Substitutions in a minibinder against a Pseudomonas glyoxalase-family protein

The starting design is an 80-residue minibinder that lays its third and fourth helices against a mostly helical surface of its target, a glyoxalase/fosfomycin resistance/dioxygenase domain-containing protein from Pseudomonas. All structures and binding effects described here come from computation, not measurement.

Target sequence: MISHVFIGVNDFNRALVFYQGVMQILGLDLKFTDLERPWAGWKHPDTARPLFVVGKPFDGESATLGNGQMIALLAPNRQIVHNAHALALALDGTCEGVPGLRPEYHPNFYGAYFRDPEGNKLCVCCHDPE

Starting binder sequence: SEEEFLEMAAEAWERYGEEFGDISREEFLEAADEFREEPEDLAERFVRAFAKARENPTQFELLLEFIFRRILEEAERLRQ

Here is the predicted structure of the unmutated complex.
């Protein structure tokens, strides 16, 4: 369904550190990095797609926040949701919702919310009962 | 500082280094020194992250493991 997602960032080196940390916790592979363009992309080890890409906007203008935009990443279990949230905060992220059940979505939705250092909103979640 | 980053790398090696027997401690610390120099401000960013995390044991441990893996990847790259 989704080929890739792209998050525009203004401070690529800071964003790279943040996303490398989050992606490592989630077990996602760094597929490419180009420090001159700049951009970096991650994927699941078992699939070619989707890709999660961060970089400078294609038109060369500053990246801006999209109000109401949020990308949710899957975690394999609830402990990884906790770990991703904790490391994101350590890497200059901001908390937007501590790890916990969100039963208004479904009985086993377990998610955490945070923003990257530039304010882009993310969720890390899992769906299995524990 | 450069000494602070290398101290953190040494601590990460003490915590995790024996699990990965292919890379020696000397190779790991050499990679950490190279990593500290490029990109220009990455090591400084890690030093700041550790200072922020030092009162939070969960964040500190996760950051140590993250640094270890990043340096290990650099060490493997330098072998090639």
């Amino acid at each position: 369904m989704i080929s890739h997602v792209f998050i525009g960032v203004n401070d690529f080196n800071r964003a790279l550190v943040f996303y490398q940390g989050v992606m490592q916790i989630l077990g996602l592979d760094l597929k490419f990095t180009d420090l001159e363009r700049p951009w970096a992309g991650w994927k699941h080890p078992d699939t070619a797609r989707p890709l999660f890409v961060v970089g400078k906007p294609f038109d060369g203008e500053s990246a801006t926040l999209g109000n109401g935009q949020m990308i949710a990443l899957l975690a394999p279990n609830r402990q990884i949701v906790h770990n991703a949230h904790a490391l994101a905060l350590a890497l200059d992220g901001t908390c937007e919702g501590v790890p916990g059940l969100r039963p208004e979505y479904h009985p086993n939705f377990y998610g955490a919310y945070f923003r990257d250092p530039e304010g882009n909103k993310l969720c890390v979640c899992c769906h299995d009962p524990e | 500082s450069e000494e602070e980053f290398l101290e953190m790398a040494a601590e990460a090696w003490e915590r995790y280094g024996e699990e990965f027997g292919d890379i020696s401690r000397e190779e790991f610390l050499e990679a950490a020194d190279e990593f500290r120099e490029e990109p220009e401000d990455l090591a400084e960013r890690f030093v700041r992250a550790f200072a922020k995390a030092r009162e939070n044991p969960t964040q500190f441990e996760l950051l140590l493991e993250f640094i270890f893996r990043r340096i290990l990847e650099e060490a493997e790259r330098l072998r090639q």

From binder helix 3, L42 and F46 rest on target V17, and R45 lies against the similarly charged target R14. Binder K52 forms a salt bridge with target D92 and a hydrogen bond to the target backbone at L89. From helix 4, Q59 covers target A86 and A90, L62 meets target N83 and L87, and L63 also touches that leucine. Binder F66 sits against target Q20, G21 and L91, and binder R69 against target Q24. Each variant is built on, and compared with, the best design so far, called the baseline.

(1) The variant with F to H at position 46 and R to M at position 69 shows a predicted loss in affinity. H46 still meets target V17 and M69 still meets target Q24. Binder D41 and R45 pick up target N13, while binder L62 loses target L87. Histidine may be too polar a partner for valine, but the two substitutions cannot be separated. The baseline stays.

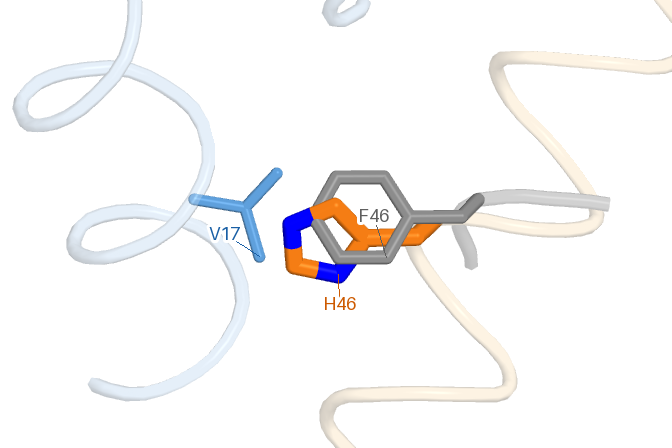
F to H at position 46 beside target V17, with the old side chain in gray, the new one in orange and target residues in blue. Throughout, dashed lines are the polar contacts of just the one model drawn; the text goes by what most predictions agree on, which may be fewer bonds.

(2) Predicted binding after Q to A at position 59 and F to R at position 66 is much weaker. No reliable placement on the target emerges. Both sites are on helix 4: alanine offers less to cover target A86 and A90, and arginine brings a charge to where a ring lay against target G21 and L91. Either could be costly, and neither is kept.

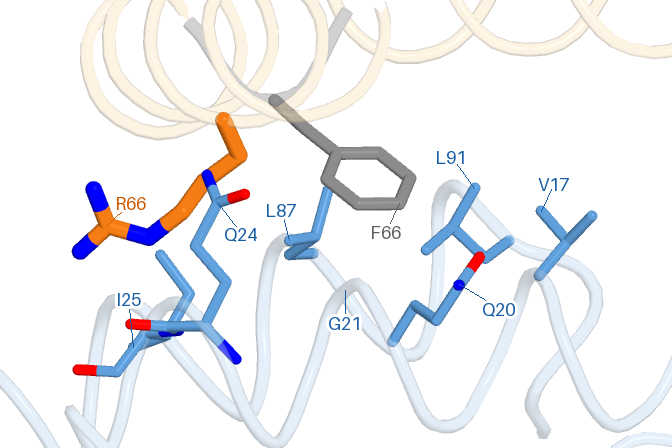
F to R at position 66, overlaid on the baseline pose, near target V17, Q20, G21 and L91.

(3) L to F at position 63 with E to A at position 65 gives a much worse predicted binder. The model cannot settle on a bound arrangement. In helix 4, E65 only grazes target Q24, whereas L63 rests on target L87, so crowding by the larger ring is a plausible cause. The baseline is unchanged.

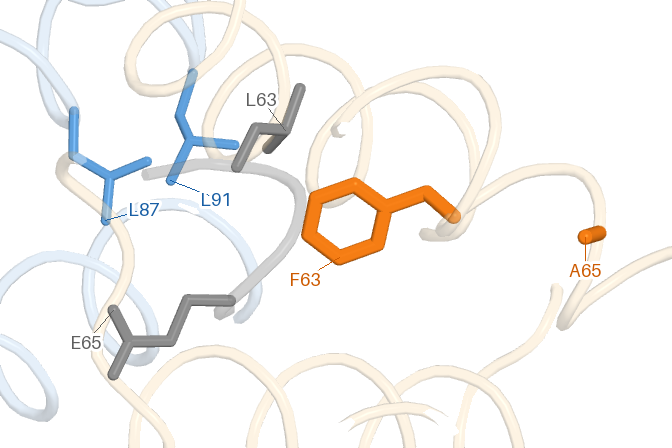
L to F at position 63 and E to A at position 65, overlaid on the baseline pose, with target L87 and L91.

(4) If L to F at position 42 and A to G at position 49 are introduced, the target is expected to find the binder a far looser partner. Its position on the target becomes uncertain. L42 rests on target V17, and A49 lightly brushes target A90 and L91. Glycine removes that methyl group and may destabilize helix 3, although this pair cannot show which substitution is responsible. Both are dropped.

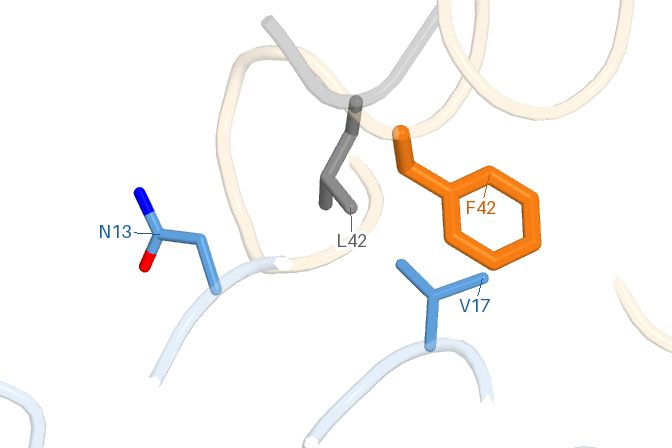
L to F at position 42, with target N13 and V17.

(5) The binder with K to L at position 52 and Q to R at position 59 is a much weaker predicted hit than the baseline. It has no dependable docking geometry. Leucine can supply neither the salt bridge to target D92 nor the hydrogen bond to the target backbone, and arginine may fit poorly over the small target residues A86 and A90. Neither is retained.

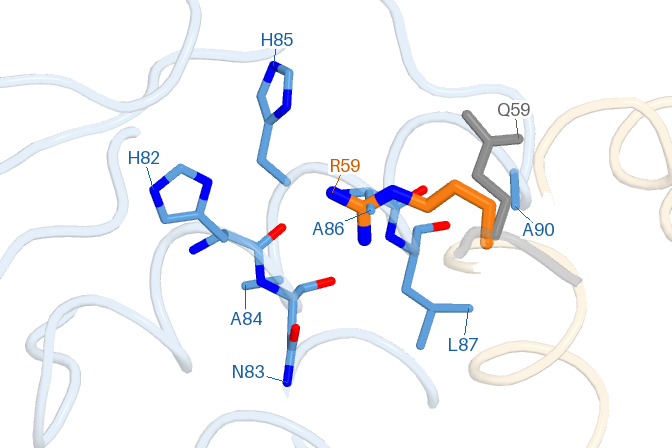
Q to R at position 59, overlaid on the baseline pose, near target A86, L87 and A90.

(6) With P to E at position 39 and E to R at position 65, interaction with the target is predicted to be disfavoured. Loop position 39 makes no lasting contact before or after, and R65 gives up the faint touch on target Q24. Binder K52 also loses its bonds to target L89 and D92. That indirect loss may explain the result, though its cause is unclear. The baseline stays.

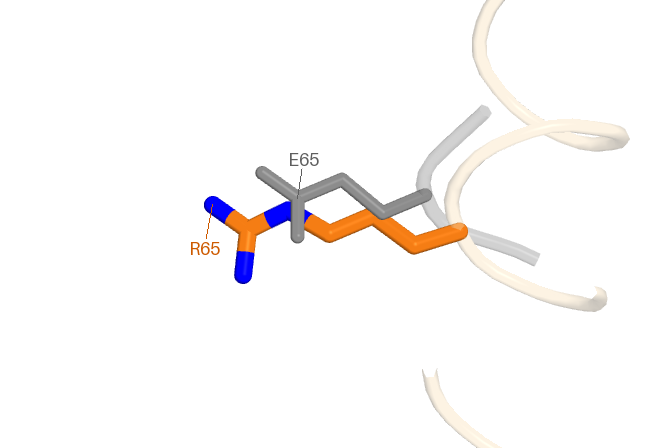
E to R at position 65, with no target residue near enough to be drawn.

(7) The variant with A to M at position 49 and Q to Y at position 59 shows a large predicted loss in affinity. No convincing complex is obtained. Both original residues lie next to target A90, one from helix 3 and one from helix 4, and enlarging them together may hold the binder off the surface. Both substitutions are discarded.

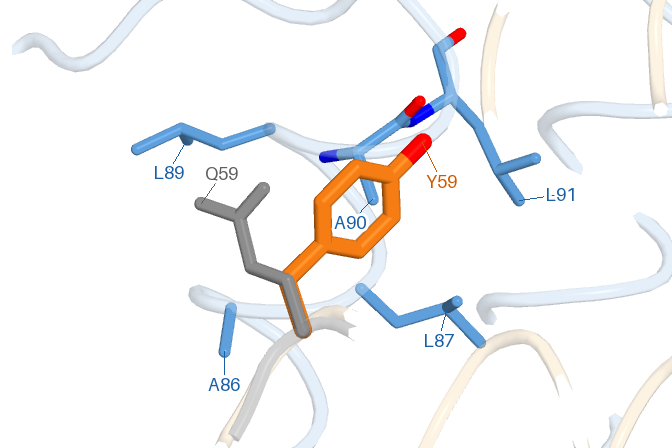
Q to Y at position 59, overlaid on the baseline pose, near target A86, L89 and A90.

(8) Predicted binding after L to F at position 42, F to N at position 46 and R to A at position 69 is much weaker. The binding mode is unresolved. Both helix 3 residues on target V17 change at once, one becoming small and polar, and alanine shortens the side chain that reaches target Q24. Lost packing is a likely explanation, and the baseline stands.

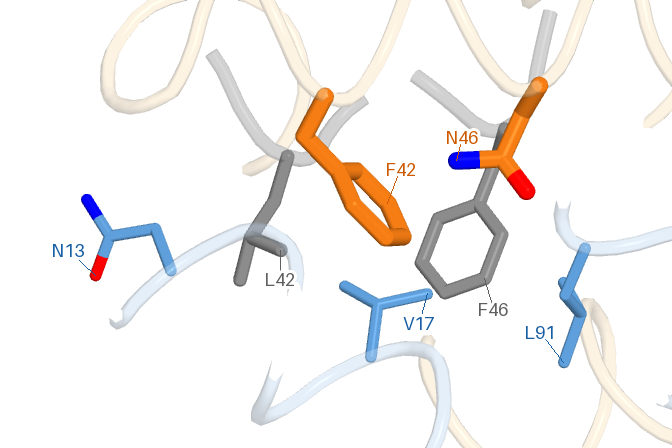
L to F at position 42 and F to N at position 46, with target N13, V17 and L91.

(9) Q to M at position 59 with L to Q at position 64 gives a much worse predicted binder. It cannot be placed with confidence. Methionine is close to glutamine in size and might be expected to suit target A86 and A90, while L64 has no persistent target contact. The contacts do not explain the result; L64 may support the binder's own fold. Neither is kept.

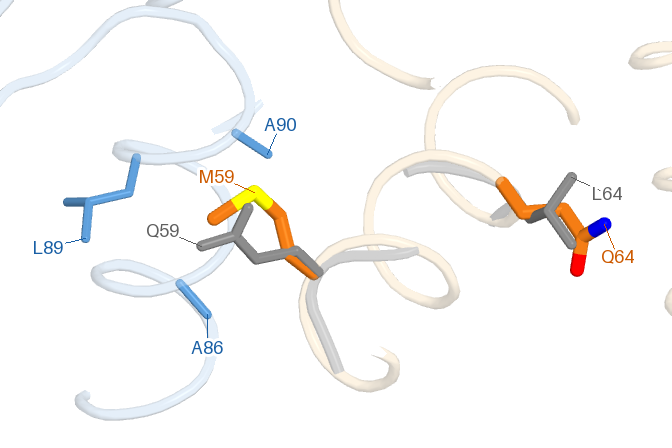
Q to M at position 59 and L to Q at position 64, overlaid on the baseline pose, with target A86, L89 and A90.

(10) If R to Y at position 45 and K to R at position 52 are introduced, the target is expected to find the binder a tighter partner. On helix 3, Y45 removes the positive charge beside target R14, lies against target R14, V17 and L91, and hydrogen-bonds to the L91 backbone. R52 keeps the salt bridge to target D92, while its backbone partner shifts from target L89 to A90. Binder P39 and F66 gain target N13 and V17, respectively. Less repulsion and broader packing probably both help. This variant becomes the baseline.

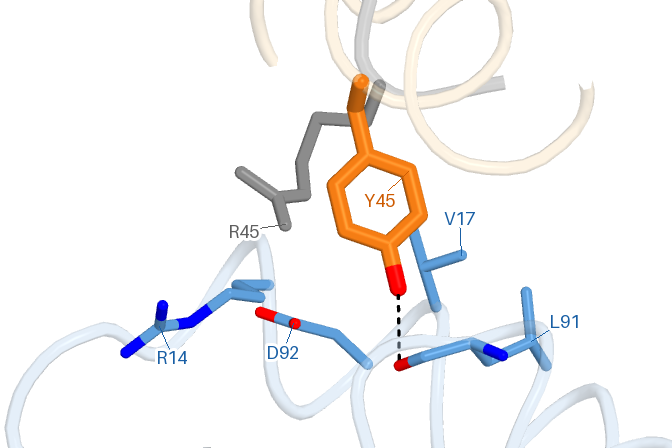
R to Y at position 45, with target R14, V17, L91 and D92.

(11) The binder with Q to Y at position 59 and R to L at position 69 is a much weaker predicted hit than the baseline. No trustworthy pose is found. Tyrosine may be too bulky over target A86 and A90, and leucine offers no polar group to target Q24. Each replacement of Q59 so far accompanies a large loss, though always with a second substitution. The baseline holds.

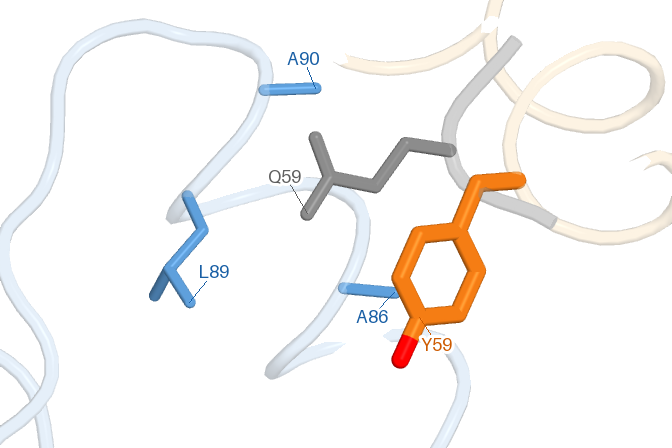
Q to Y at position 59, with target A86, L89 and A90.

(12) With L to A at position 62 and F to H at position 66, interaction with the target is predicted to be strongly disfavoured. The docking becomes ambiguous. Alanine trims the side chain lying on target N83 and L87, and histidine presents a smaller, more polar ring to target V17 and L91. Helix 4 probably loses too much nonpolar surface, and both substitutions are set aside.

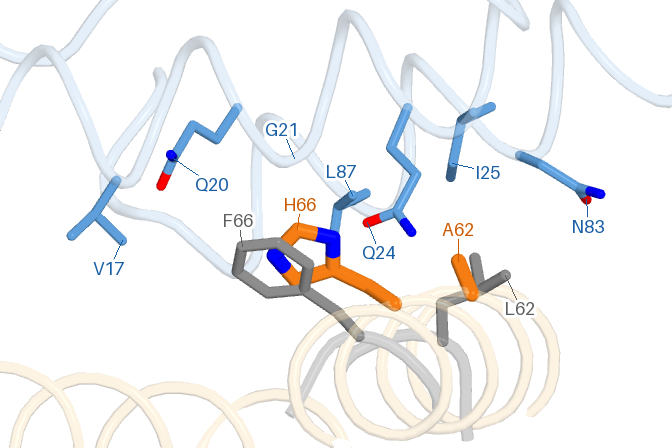
L to A at position 62 and F to H at position 66, with target V17, Q20, G21, N83 and L87.

(13) The variant with E to R at position 40 and E to D at position 65 shows essentially no change in predicted affinity. Loop residue E40 sits near the similarly charged target D11; R40 removes that pairing but only grazes target N13. D65 gains a hydrogen bond to target Q24, while binder P39 loses target N13. These small effects may cancel. The baseline is retained.

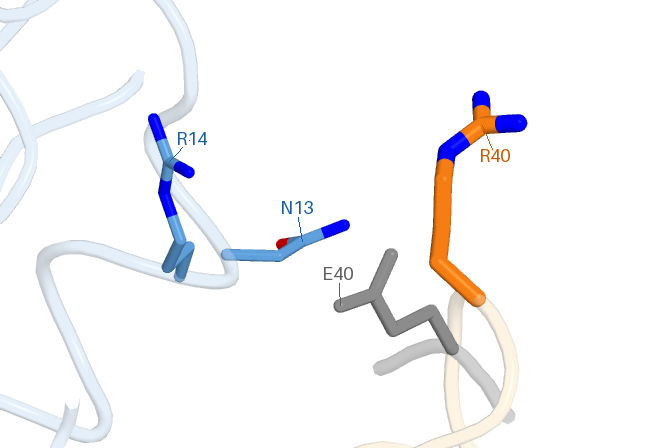
E to R at position 40, with target N13 and R14.

(14) Predicted binding after T to Y at position 58 and F to E at position 66 is much weaker. The model gives no firm placement. T58 only skims target A86, and tyrosine adds considerable bulk there. Glutamate replaces the ring on target V17, Q20, G21 and L91 with a charge, which is probably costly on this largely nonpolar patch. Neither is carried forward.

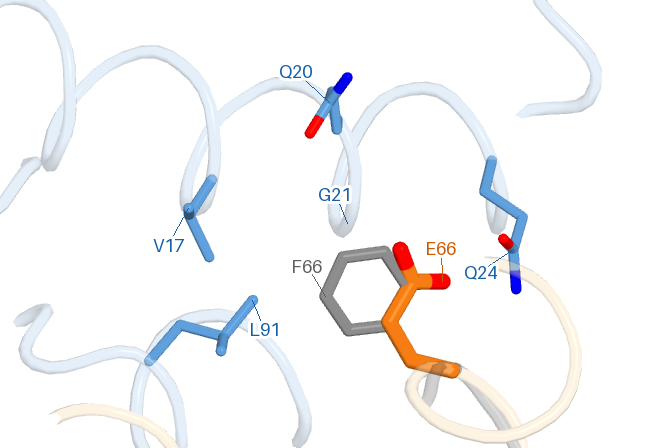
F to E at position 66, overlaid on the baseline pose, near target V17, Q20, G21 and L91.

(15) L to Y at position 63, F to T at position 66 and R to S at position 70 together give a much worse predicted binder. No well-defined complex results. Along helix 4, tyrosine may crowd target L87, threonine is probably too short to replace the ring over target G21, and serine shortens a residue that just reaches target Q20 and Q24. The baseline stays.

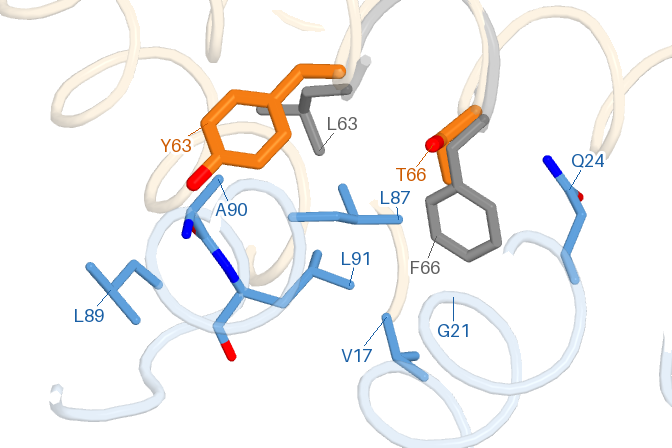
L to Y at position 63 and F to T at position 66, overlaid on the baseline pose, with target V17, G21, L87 and L91.

(16) If E to Y at position 40 and R to Q at position 70 are introduced, the target is expected to find the binder a tighter partner. Y40 removes the negative charge near target D11 and lies against target N13 and R14, although binder P39 loses N13. Q70 remains marginal, brushing target Q20. Since variant 13 also removes that charge without net benefit, the ring's packing may be what matters. Both substitutions enter the baseline.

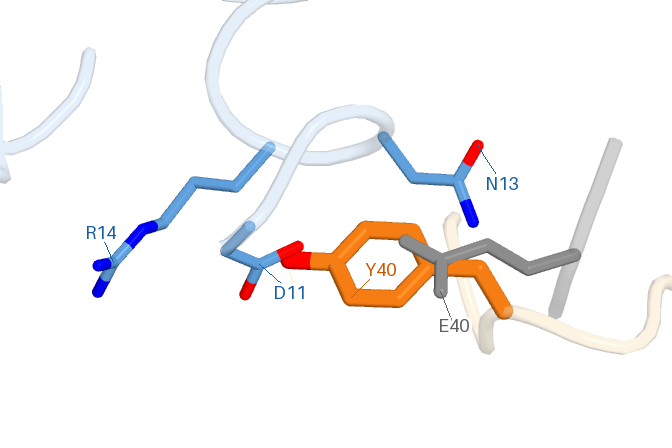
E to Y at position 40, with target D11, N13 and R14.

(17) The binder with Y to I at position 45 and R to E at position 48 is a stronger predicted hit than the baseline. I45 gives up target L91 and its backbone hydrogen bond but covers target N13, R14 and V17. Position 48, previously without a lasting contact, now forms a salt bridge with target R14. Binder Y40 trades target R14 for L35, binder L42 gains target N13, and binder R52 comes near the positive R14. The new charge pair plausibly outweighs the losses. This variant is the new baseline.

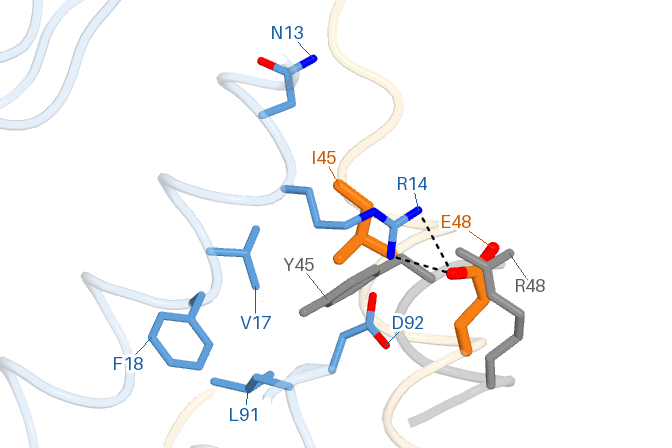
Y to I at position 45 and R to E at position 48, with target N13, R14, V17 and L91.

(18) With A to Y at position 53 and F to H at position 66, interaction with the target is predicted to be strongly disfavoured. The binder's placement is unreliable. A53 in helix 3 only just meets target A90, and there may be no room for tyrosine. Histidine again replaces the nonpolar ring, which here lies on target Q20, G21, L87 and L91. Neither substitution is kept.

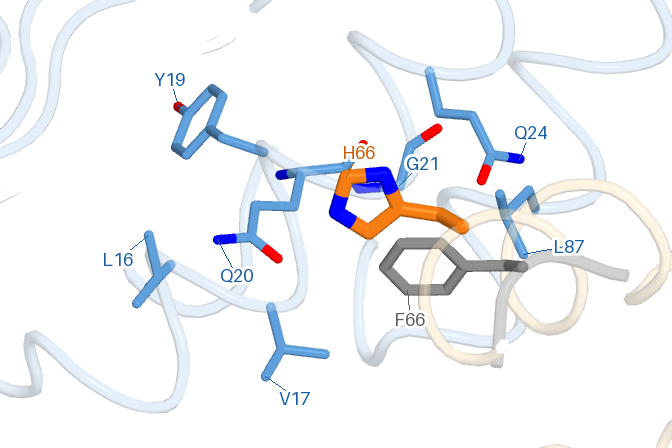
F to H at position 66, overlaid on the baseline pose, near target V17, Q20, G21 and L87.

(19) The variant with L to F at position 42, F to Y at position 66 and E to M at position 74 shows a predicted gain in affinity. F42 extends from target N13 to L16 and V17. Y66 lies against target V17, Q20, G21 and L91 and adds hydrogen bonds to the backbone of V17 and G21. Binder L63 gains target A90 and L91, while position 74 makes no persistent contact in either form. Tyrosine probably suits because it preserves the large ring while adding a hydroxyl. The losses with F42 in variants 4 and 8 may therefore reflect its companion substitutions or the earlier background. All three are carried forward.

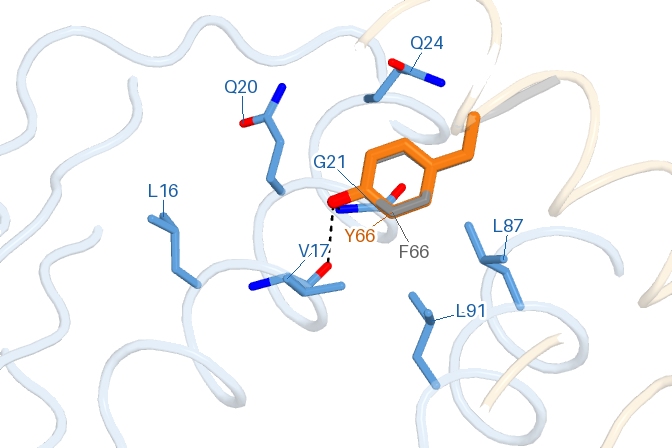
F to Y at position 66, with target V17, Q20, G21 and L91.

Variant 19 is the best design overall, with a confidently modelled interface and far stronger predicted binding than the start. It carries Y40, F42, I45, E48, R52, Y66, Q70 and M74.

Final binder sequence: SEEEFLEMAAEAWERYGEEFGDISREEFLEAADEFREEPYDFAEIFVEAFARARENPTQFELLLEYIFRQILEMAERLRQ

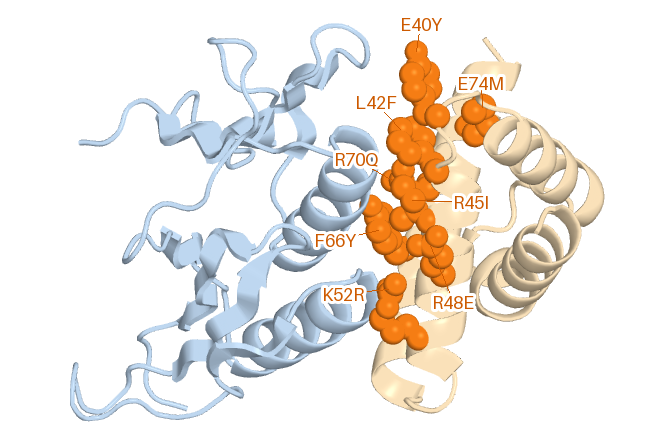
The final complex, with the target in pale blue, the binder in pale orange and side chains that differ from the start as orange spheres.

The predictions favor nonpolar cover over target V17 and its neighbours, supplied by binder F42, I45 and F46, and a large aromatic residue at position 66, where tyrosine also bonds to the target backbone. They favor leucines at positions 62 and 63 against target L87, and retaining Q59 over target A86 and A90 and R69 beside target Q24. At the edges, the preferred design has tyrosine at position 40 against target N13, L35 and E36, an acidic residue at position 48 for target R14, and a basic one at position 52 for target D92.

The predictions argue against a positive charge at position 45, small or charged residues or histidine at position 66, polar replacements for F46, and extra bulk at positions 49, 53, 58, 59 and 63 facing target A86 to L91. Because every variant combines substitutions, each single-position preference remains an inference.